# Reading a nanobody interface on Ribonuclease VapC

The binder covers a largely helical face of Ribonuclease VapC from Hyphomicrobiales, where aromatic, aliphatic and polar side chains lie together. All structures and outcomes here come from prediction and may not reflect real binding.

Target sequence: MSELVVDASVATCWFVREAATEKANGLIAATANLVAPSLMLAELANTLWKKTRRGEIRADLAEAGLREIRRFVPLIVELPDLIPPALALAQELGHPVYDCVYLALARRRGAPFVTLDRVLTARLAGTRYASDTVLLDDWKGH

Starting nanobody: DVQLQASGGGSVQAGGSLRLSCVASQNISRFIALGWYRQVPGSQRERVALIGFINNDIAGSVEGRFTISRDNAKNSIYLQMNNLKPEDSAVYYCRAKYGSDYWGQGTQVTVSS

Numbering is sequential along each chain, with no antibody scheme. Target residues are marked as such; all others are the binder's. Each candidate is built on the best design so far and compared with it, and only improvements carry forward.

## 1. Leu50Asn/Gly99Phe

Does Leu50Asn/Gly99Phe make a better or a worse binder?

Result: A worse one, as predicted. Leu50 in CDR2 originally rests against target Asn25, while CDR3's Gly99 grazes target Asn33. No reliable pose emerges, so the cause is uncertain.

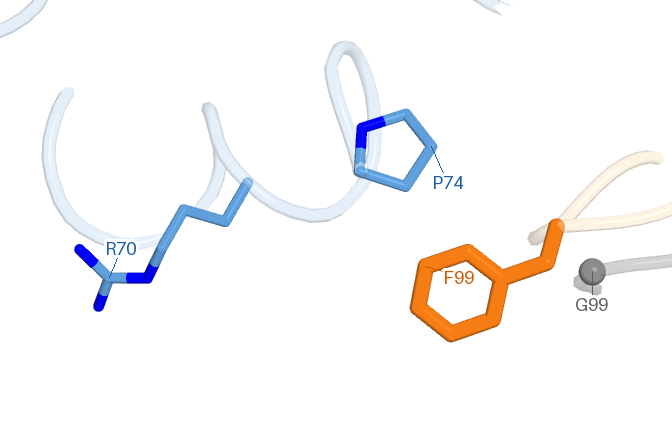
Gly99Phe with target Arg70 and Pro74, showing the old side chain gray, the new orange and target residues blue. The close-ups each come from a single predicted structure, whose polar contacts are dashed; only those that persist from model to model count as bonds in the text.

## 2. Phe53Leu/Asp57Glu

Does Phe53Leu/Asp57Glu hold on as well as before?

Result: No, it is predicted to hold less well. Phe53 in CDR2 lies against target Phe15, Ala64 and Glu68, whereas Asp57 is peripheral. Losing the ring may matter, though the variant cannot be placed confidently.

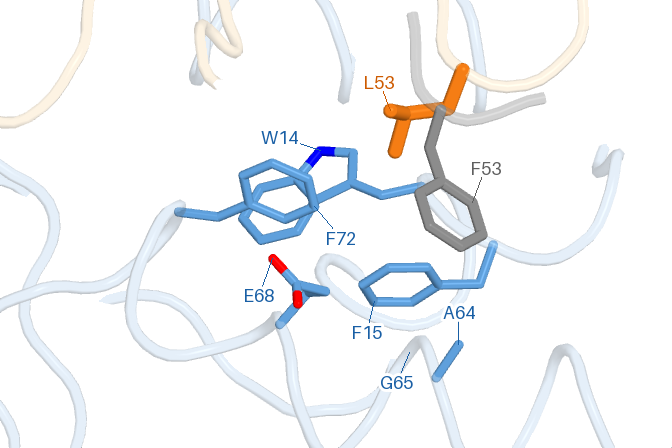
Phe53Leu with target Phe15, Ala64 and Glu68.

## 3. Ser29Glu/Ala33Met/Arg95Leu

Is Ser29Glu/Ala33Met/Arg95Leu predicted to be an improvement?

Result: No, a step backward, with an uncertain pose. Two mutations touch CDR1, and the third replaces CDR3's Arg95, which hydrogen-bonds to the backbone of target Ala29. Leucine's side chain cannot do that.

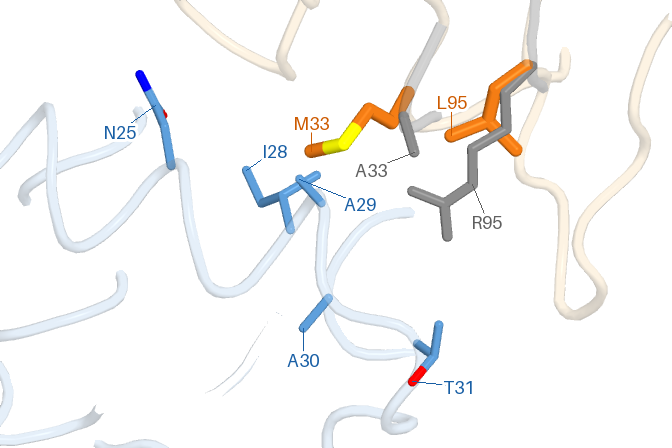
Ala33Met/Arg95Leu, laid onto the earlier pose, with target Ile28 and Ala29.

## 4. Asp57Asn/Ser100Gly/Asp101Ser

Should Asp57Asn/Ser100Gly/Asp101Ser count as gaining binding?

Result: No, it loses predicted binding. Two negative charges go, but these positions hardly meet the target and the new pose is unreliable, so contacts offer no explanation.

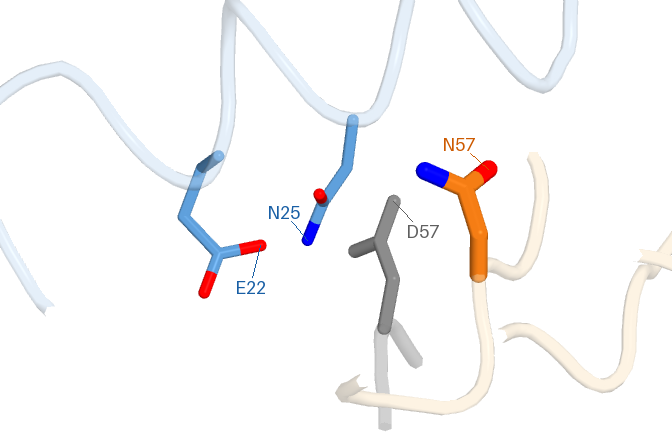
Asp57Asn with target Glu22 and Asn25.

## 5. Arg30Gln/Arg95Ile

Is the binder better or worse with Arg30Gln/Arg95Ile?

Result: Worse, by prediction, and without a trustworthy pose. Arg30 only brushes target Arg71. A hydrophobic residue again replaces Arg95, suggesting that its bond to target Ala29 matters.

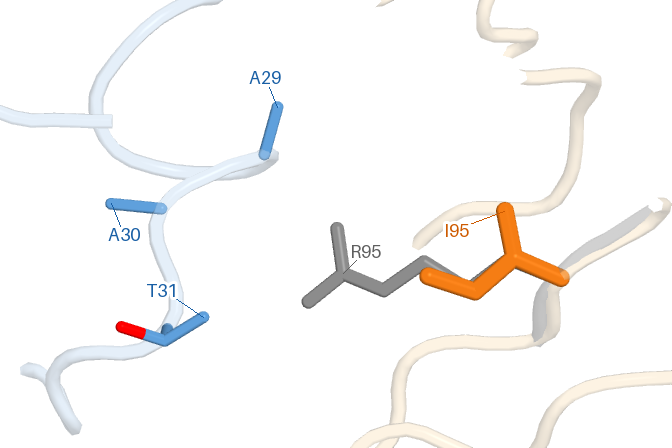
Arg95Ile, laid onto the earlier pose, with target Ala29, Ala30 and Thr31.

## 6. Arg30Met/Phe31Ile

Does Arg30Met/Phe31Ile keep its hold on the target?

Result: Yes, about equally in the model. The binder shifts, bringing Met30 against target Ala64 and Glu68. Positions 29 and 31 lose backbone bonds to target Arg71 while Tyr98 gains a hydrogen bond there, apparently an even trade.

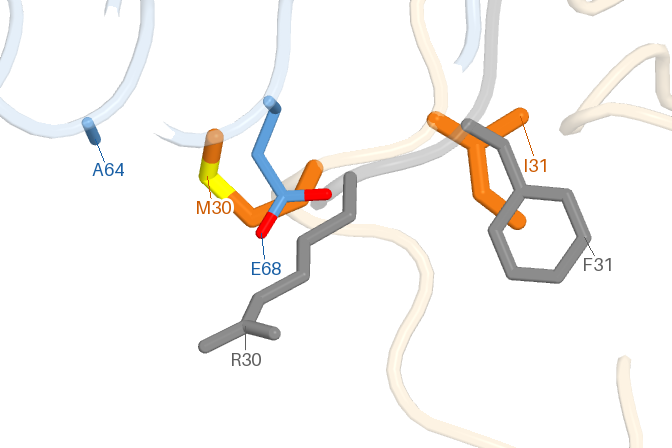
Arg30Met/Phe31Ile with target Ala64 and Glu68, the old binder laid onto the new pose.

## 7. Ser29Asp/Arg30Gly/Leu50Phe

Is Ser29Asp/Arg30Gly/Leu50Phe expected to improve on the best design so far?

Result: No, it is roughly equal. A backbone bond to target Arg71 passes from position 29 to Gly30. The larger Phe50 reaches beyond target Asn25 to Ile28 and Ala29, without net benefit.

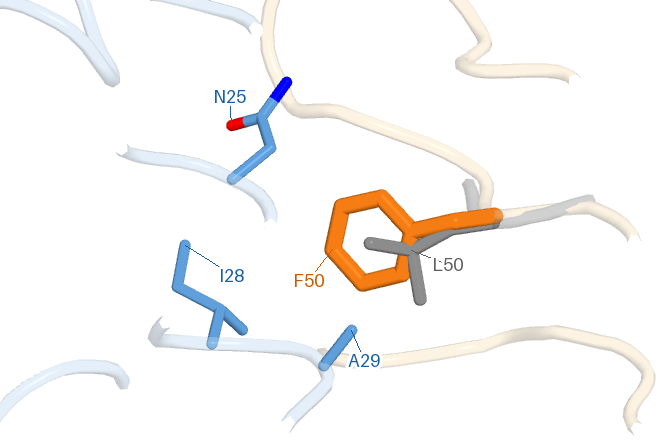
Leu50Phe with target Asn25, Ile28 and Ala29.

## 8. Ala33Leu/Gly99Tyr

Is Ala33Leu/Gly99Tyr a gain-of-binding variant?

Result: Yes, it gains predicted binding, and both mutations carry forward. Ala33 scarcely reaches target Ile28, but Leu33 settles against target Ile28 and Ala29. Tyr99 adds contact with target Arg71. The added hydrophobic packing plausibly outweighs hydrogen bonds lost from Ser29 and Lys97.

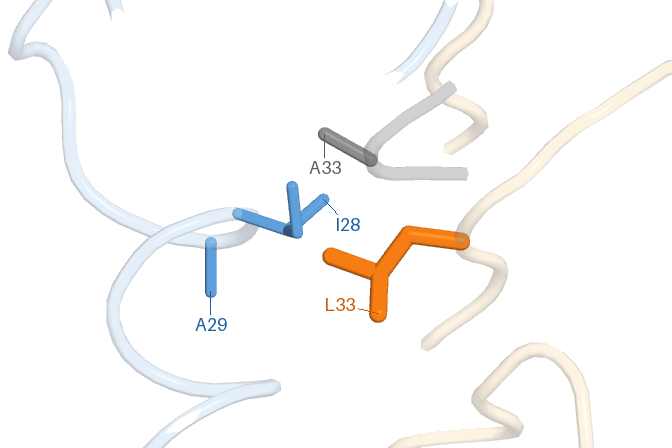
Ala33Leu with target Ile28 and Ala29.

## 9. Arg30Ser/Gly52Val

Does Arg30Ser/Gly52Val make the binder better or worse?

Result: Far better, as predicted, and both mutations stay. Ser30 keeps the backbone bond to target Arg71, which needs no long side chain. In CDR2, Gly52 only skims target Asn25, whereas Val52 presses against target Asn25 and Phe72, probably filling a gap. Phe53 trades target Phe72 for Ala64 and Gly65.

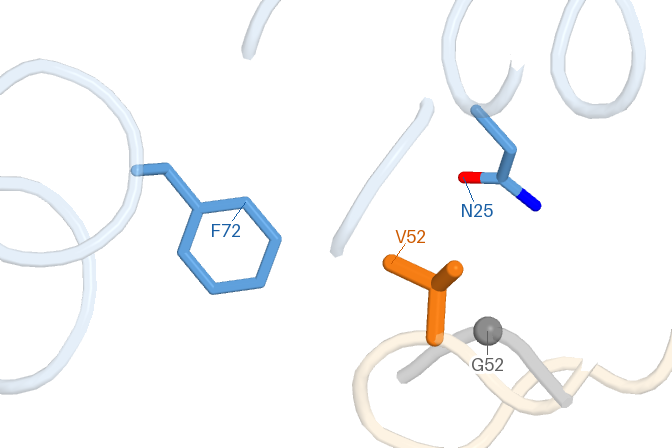
Gly52Val with target Asn25 and Phe72.

## 10. Ile28Leu/Asn56Ser/Asp57Gln

Does Ile28Leu/Asn56Ser/Asp57Gln hold on as well as its parent?

Result: Yes, and better by prediction, so all three carry forward. Position 28 makes no lasting contact, and Ser56 keeps a backbone bond to target Arg17. Gln57 still touches target Glu22 and hydrogen-bonds to target Asn25, but gives up the salt bridge Asp57 has by now formed with target Arg17. A neutral amide may sit more comfortably beside the glutamate. Ser29 also regains its bond to target Arg71.

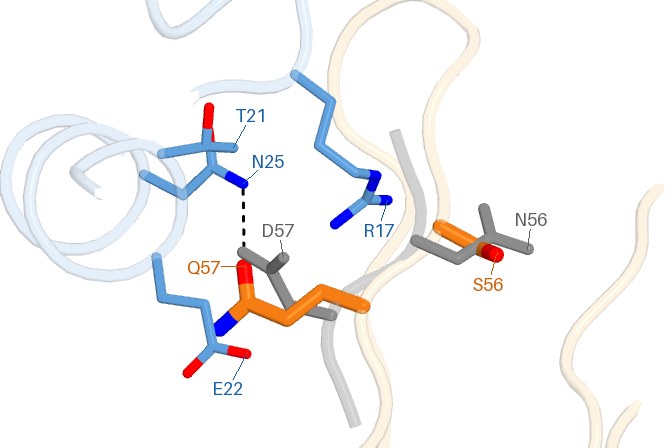
Asp57Gln/Asn56Ser with target Arg17, Glu22 and Asn25.

## 11. Tyr98Asp/Ser100Gly

Is Tyr98Asp/Ser100Gly a predicted improvement?

Result: No, roughly equal. Tyr98 leans on target Arg71, but Asp98 forms no stable contact despite its complementary charge. Position 100 stays unengaged. The tyrosine's packing seems dispensable.

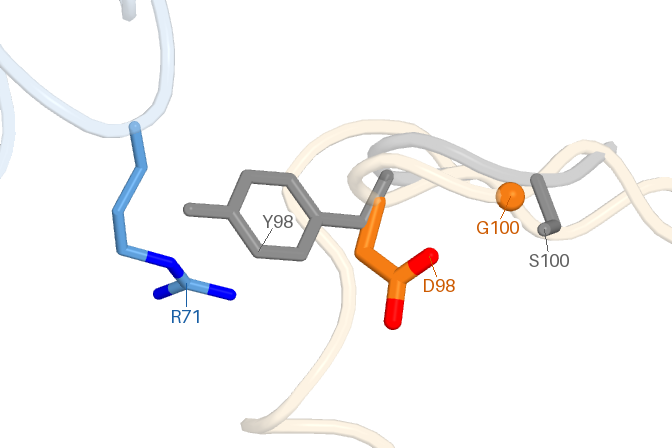
Tyr98Asp/Ser100Gly with target Arg71.

## 12. Leu33Met/Val52Leu

Should Leu33Met/Val52Leu be considered a gain in binding?

Result: No, predicted binding falls sharply. Met33 retains target Ala29 but loses target Ile28. Leu52 adds target Trp14 and Ile28 to valine's contacts, yet may crowd the site: touching more need not mean fitting better.

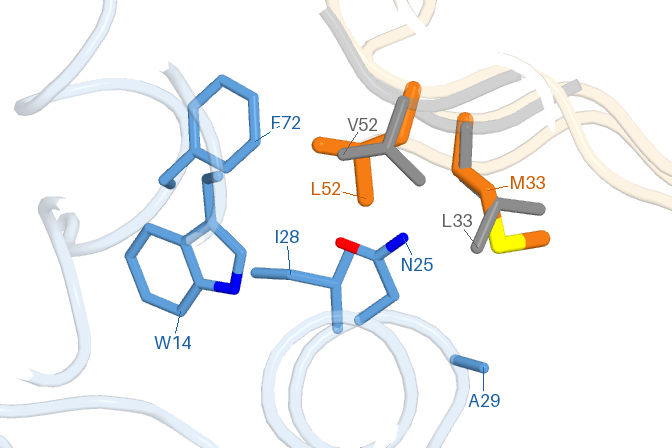
Val52Leu/Leu33Met with target Trp14, Asn25, Ile28, Ala29 and Phe72.

## 13. Ser29Asn/Leu33Tyr/Tyr98Ser

Does Ser29Asn/Leu33Tyr/Tyr98Ser give a better or a worse binder?

Result: A worse one, in the model. Asn29 keeps the backbone bond to target Arg71, and Tyr33 still meets target Ile28 and Ala29. Ser98 loses target Arg71, but that loss is tolerated in candidate 11, so suspicion falls more on Tyr33's bulk.

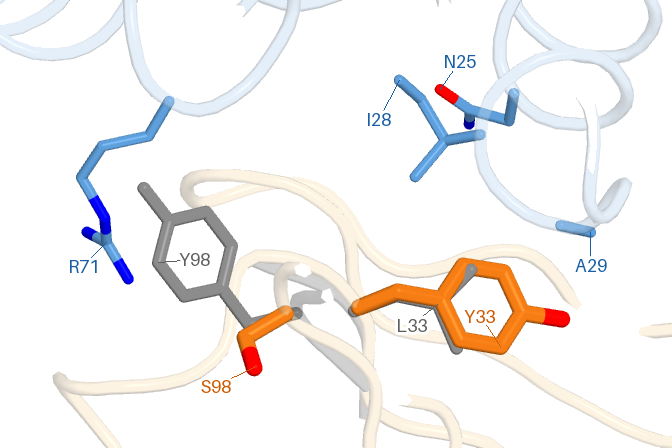
Leu33Tyr/Tyr98Ser with target Ile28, Ala29 and Arg71.

## 14. Tyr98Leu/Tyr99Leu/Asp101Glu

Does Tyr98Leu/Tyr99Leu/Asp101Glu hold on as well as before?

Result: Yes, it is expected to hold about as well. Leu98 takes over the contact with target Arg71, and Leu99 covers target Pro74, where Tyr99 has come to rest. Glu101 stays marginal. Neither aromatic ring appears essential.

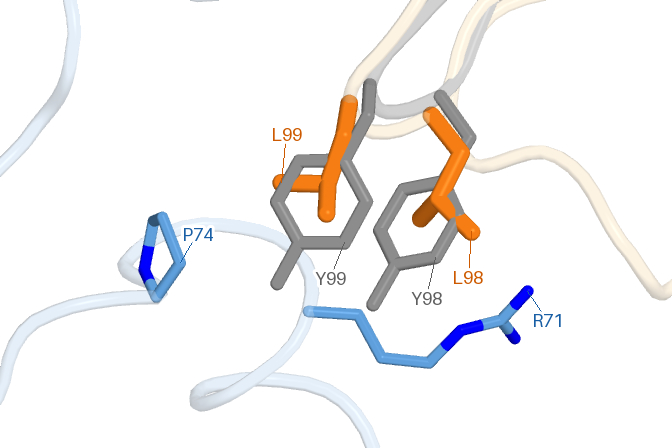
Tyr98Leu/Tyr99Leu with target Arg71 and Pro74.

## 15. Ser29Glu/Ile32Leu/Phe53Val

Is Ser29Glu/Ile32Leu/Phe53Val predicted to surpass the best design so far?

Result: No, a large step backward. Glu29 and Leu32 preserve their positions' contacts. Val53, however, leaves target Phe15, Ala64 and Gly65 for Glu68 and Phe72, and Ile54 loses target Leu61. Valine is probably too short to stand in for the ring.

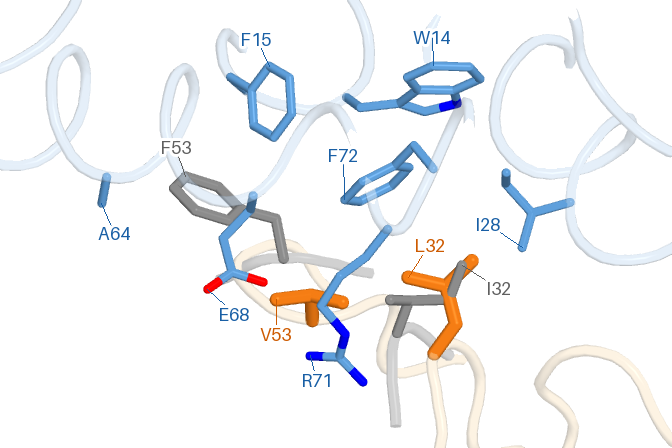
Phe53Val/Ile32Leu with target Phe15, Ile28, Glu68, Arg71 and Phe72.

## 16. Leu33Arg/Phe53Trp/Tyr99Asn

Does Leu33Arg/Phe53Trp/Tyr99Asn gain binding?

Result: No, it loses a great deal of predicted binding, with no dependable pose. A charge replaces the leucine against target Ile28, a larger ring replaces the one beside target Phe15, and a small amide replaces the cover on target Pro74. Any could contribute.

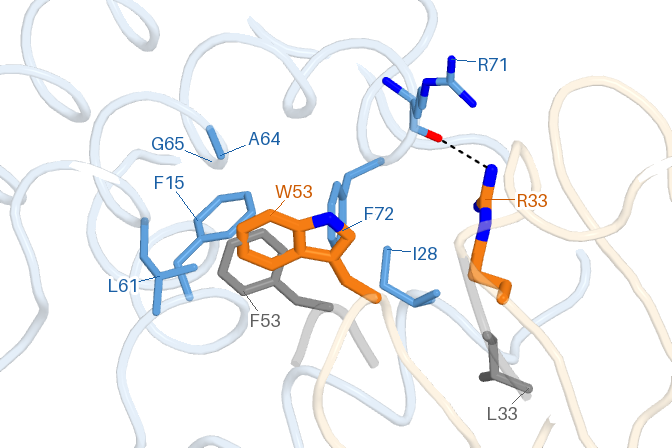
Phe53Trp/Leu33Arg with target Phe15, Ile28, Ala64 and Gly65.

## 17. Phe31Trp/Val52Ile

Is the binder better or worse for Phe31Trp/Val52Ile?

Result: Far worse, by prediction. Trp31 loses phenylalanine's faint contact with target Arg71, and Ser29 loses its bond there. Ile52 additionally reaches target Ile28, as Leu52 does, again suggesting crowding.

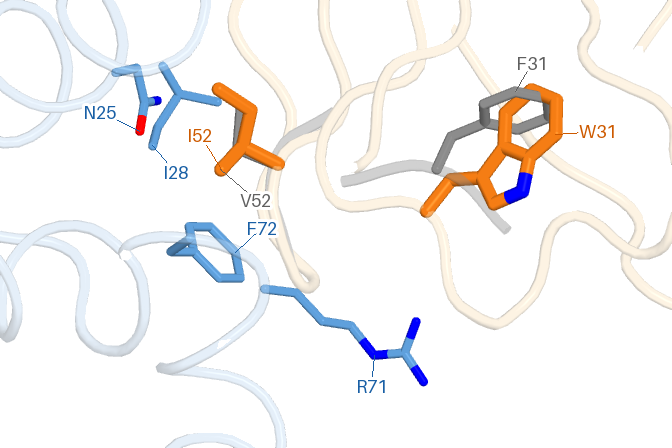
Val52Ile/Phe31Trp with target Asn25, Ile28, Arg71 and Phe72.

## 18. Val52Arg/Asn55Arg

Does Val52Arg/Asn55Arg still hold the target as well?

Result: No, it is predicted to hold far less well, and its pose is unresolved. Asn55 only skirts target Trp14 through Arg17. A long, charged Arg52 seems ill suited to valine's place beside target Phe72.

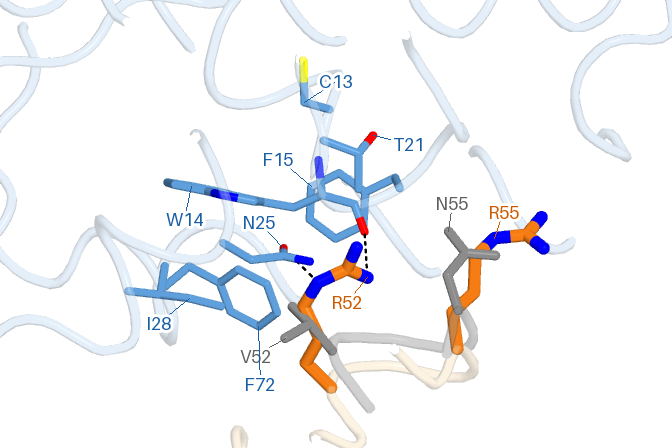
Val52Arg/Asn55Arg with target Trp14, Phe15, Asn25 and Phe72.

## What this target wants

Candidate 10 is the best overall, with a confidently modelled interface and far better predicted binding than the start. It carries Ile28Leu/Arg30Ser/Ala33Leu/Gly52Val/Asn56Ser/Asp57Gln/Gly99Tyr.

Final sequence: DVQLQASGGGSVQAGGSLRLSCVASQNLSSFILLGWYRQVPGSQRERVALIVFINSQIAGSVEGRFTISRDNAKNSIYLQMNNLKPEDSAVYYCRAKYYSDYWGQGTQVTVSS

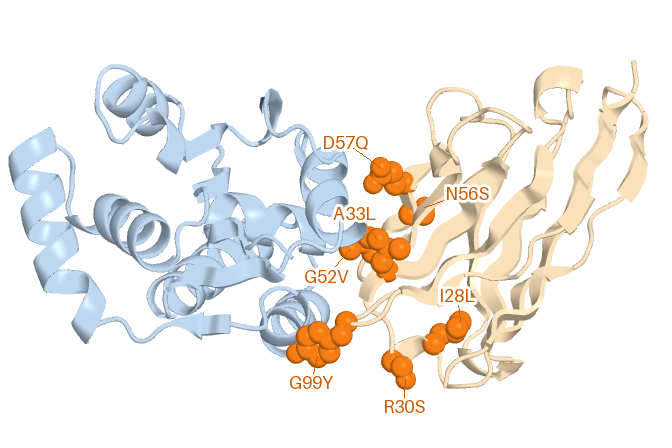
The final complex, target pale blue and binder pale orange, with side chains that differ from the start as orange spheres.

Mutations always come in groups, so individual preferences remain inferences. The predictions favor well-sized hydrophobic side chains at the center: Leu33 on target Ile28 and Ala29, Val52 against target Asn25 and Phe72, and Phe53 beside target Phe15, Ala64 and Gly65. Ile32 and Ile54 extend this packing.

Around it, they favor Arg95 bonding to the backbone of target Ala29, neutral Gln57 at target Glu22 and Asn25, and backbone bonds from positions 29 and 30 to target Arg71 and from 56 to target Arg17. Tyrosine or leucine serves at 98 and 99.

The predictions argue against anything larger than valine at 52, methionine, tyrosine or arginine at 33, resizing Phe53, and a hydrophobic replacement for Arg95.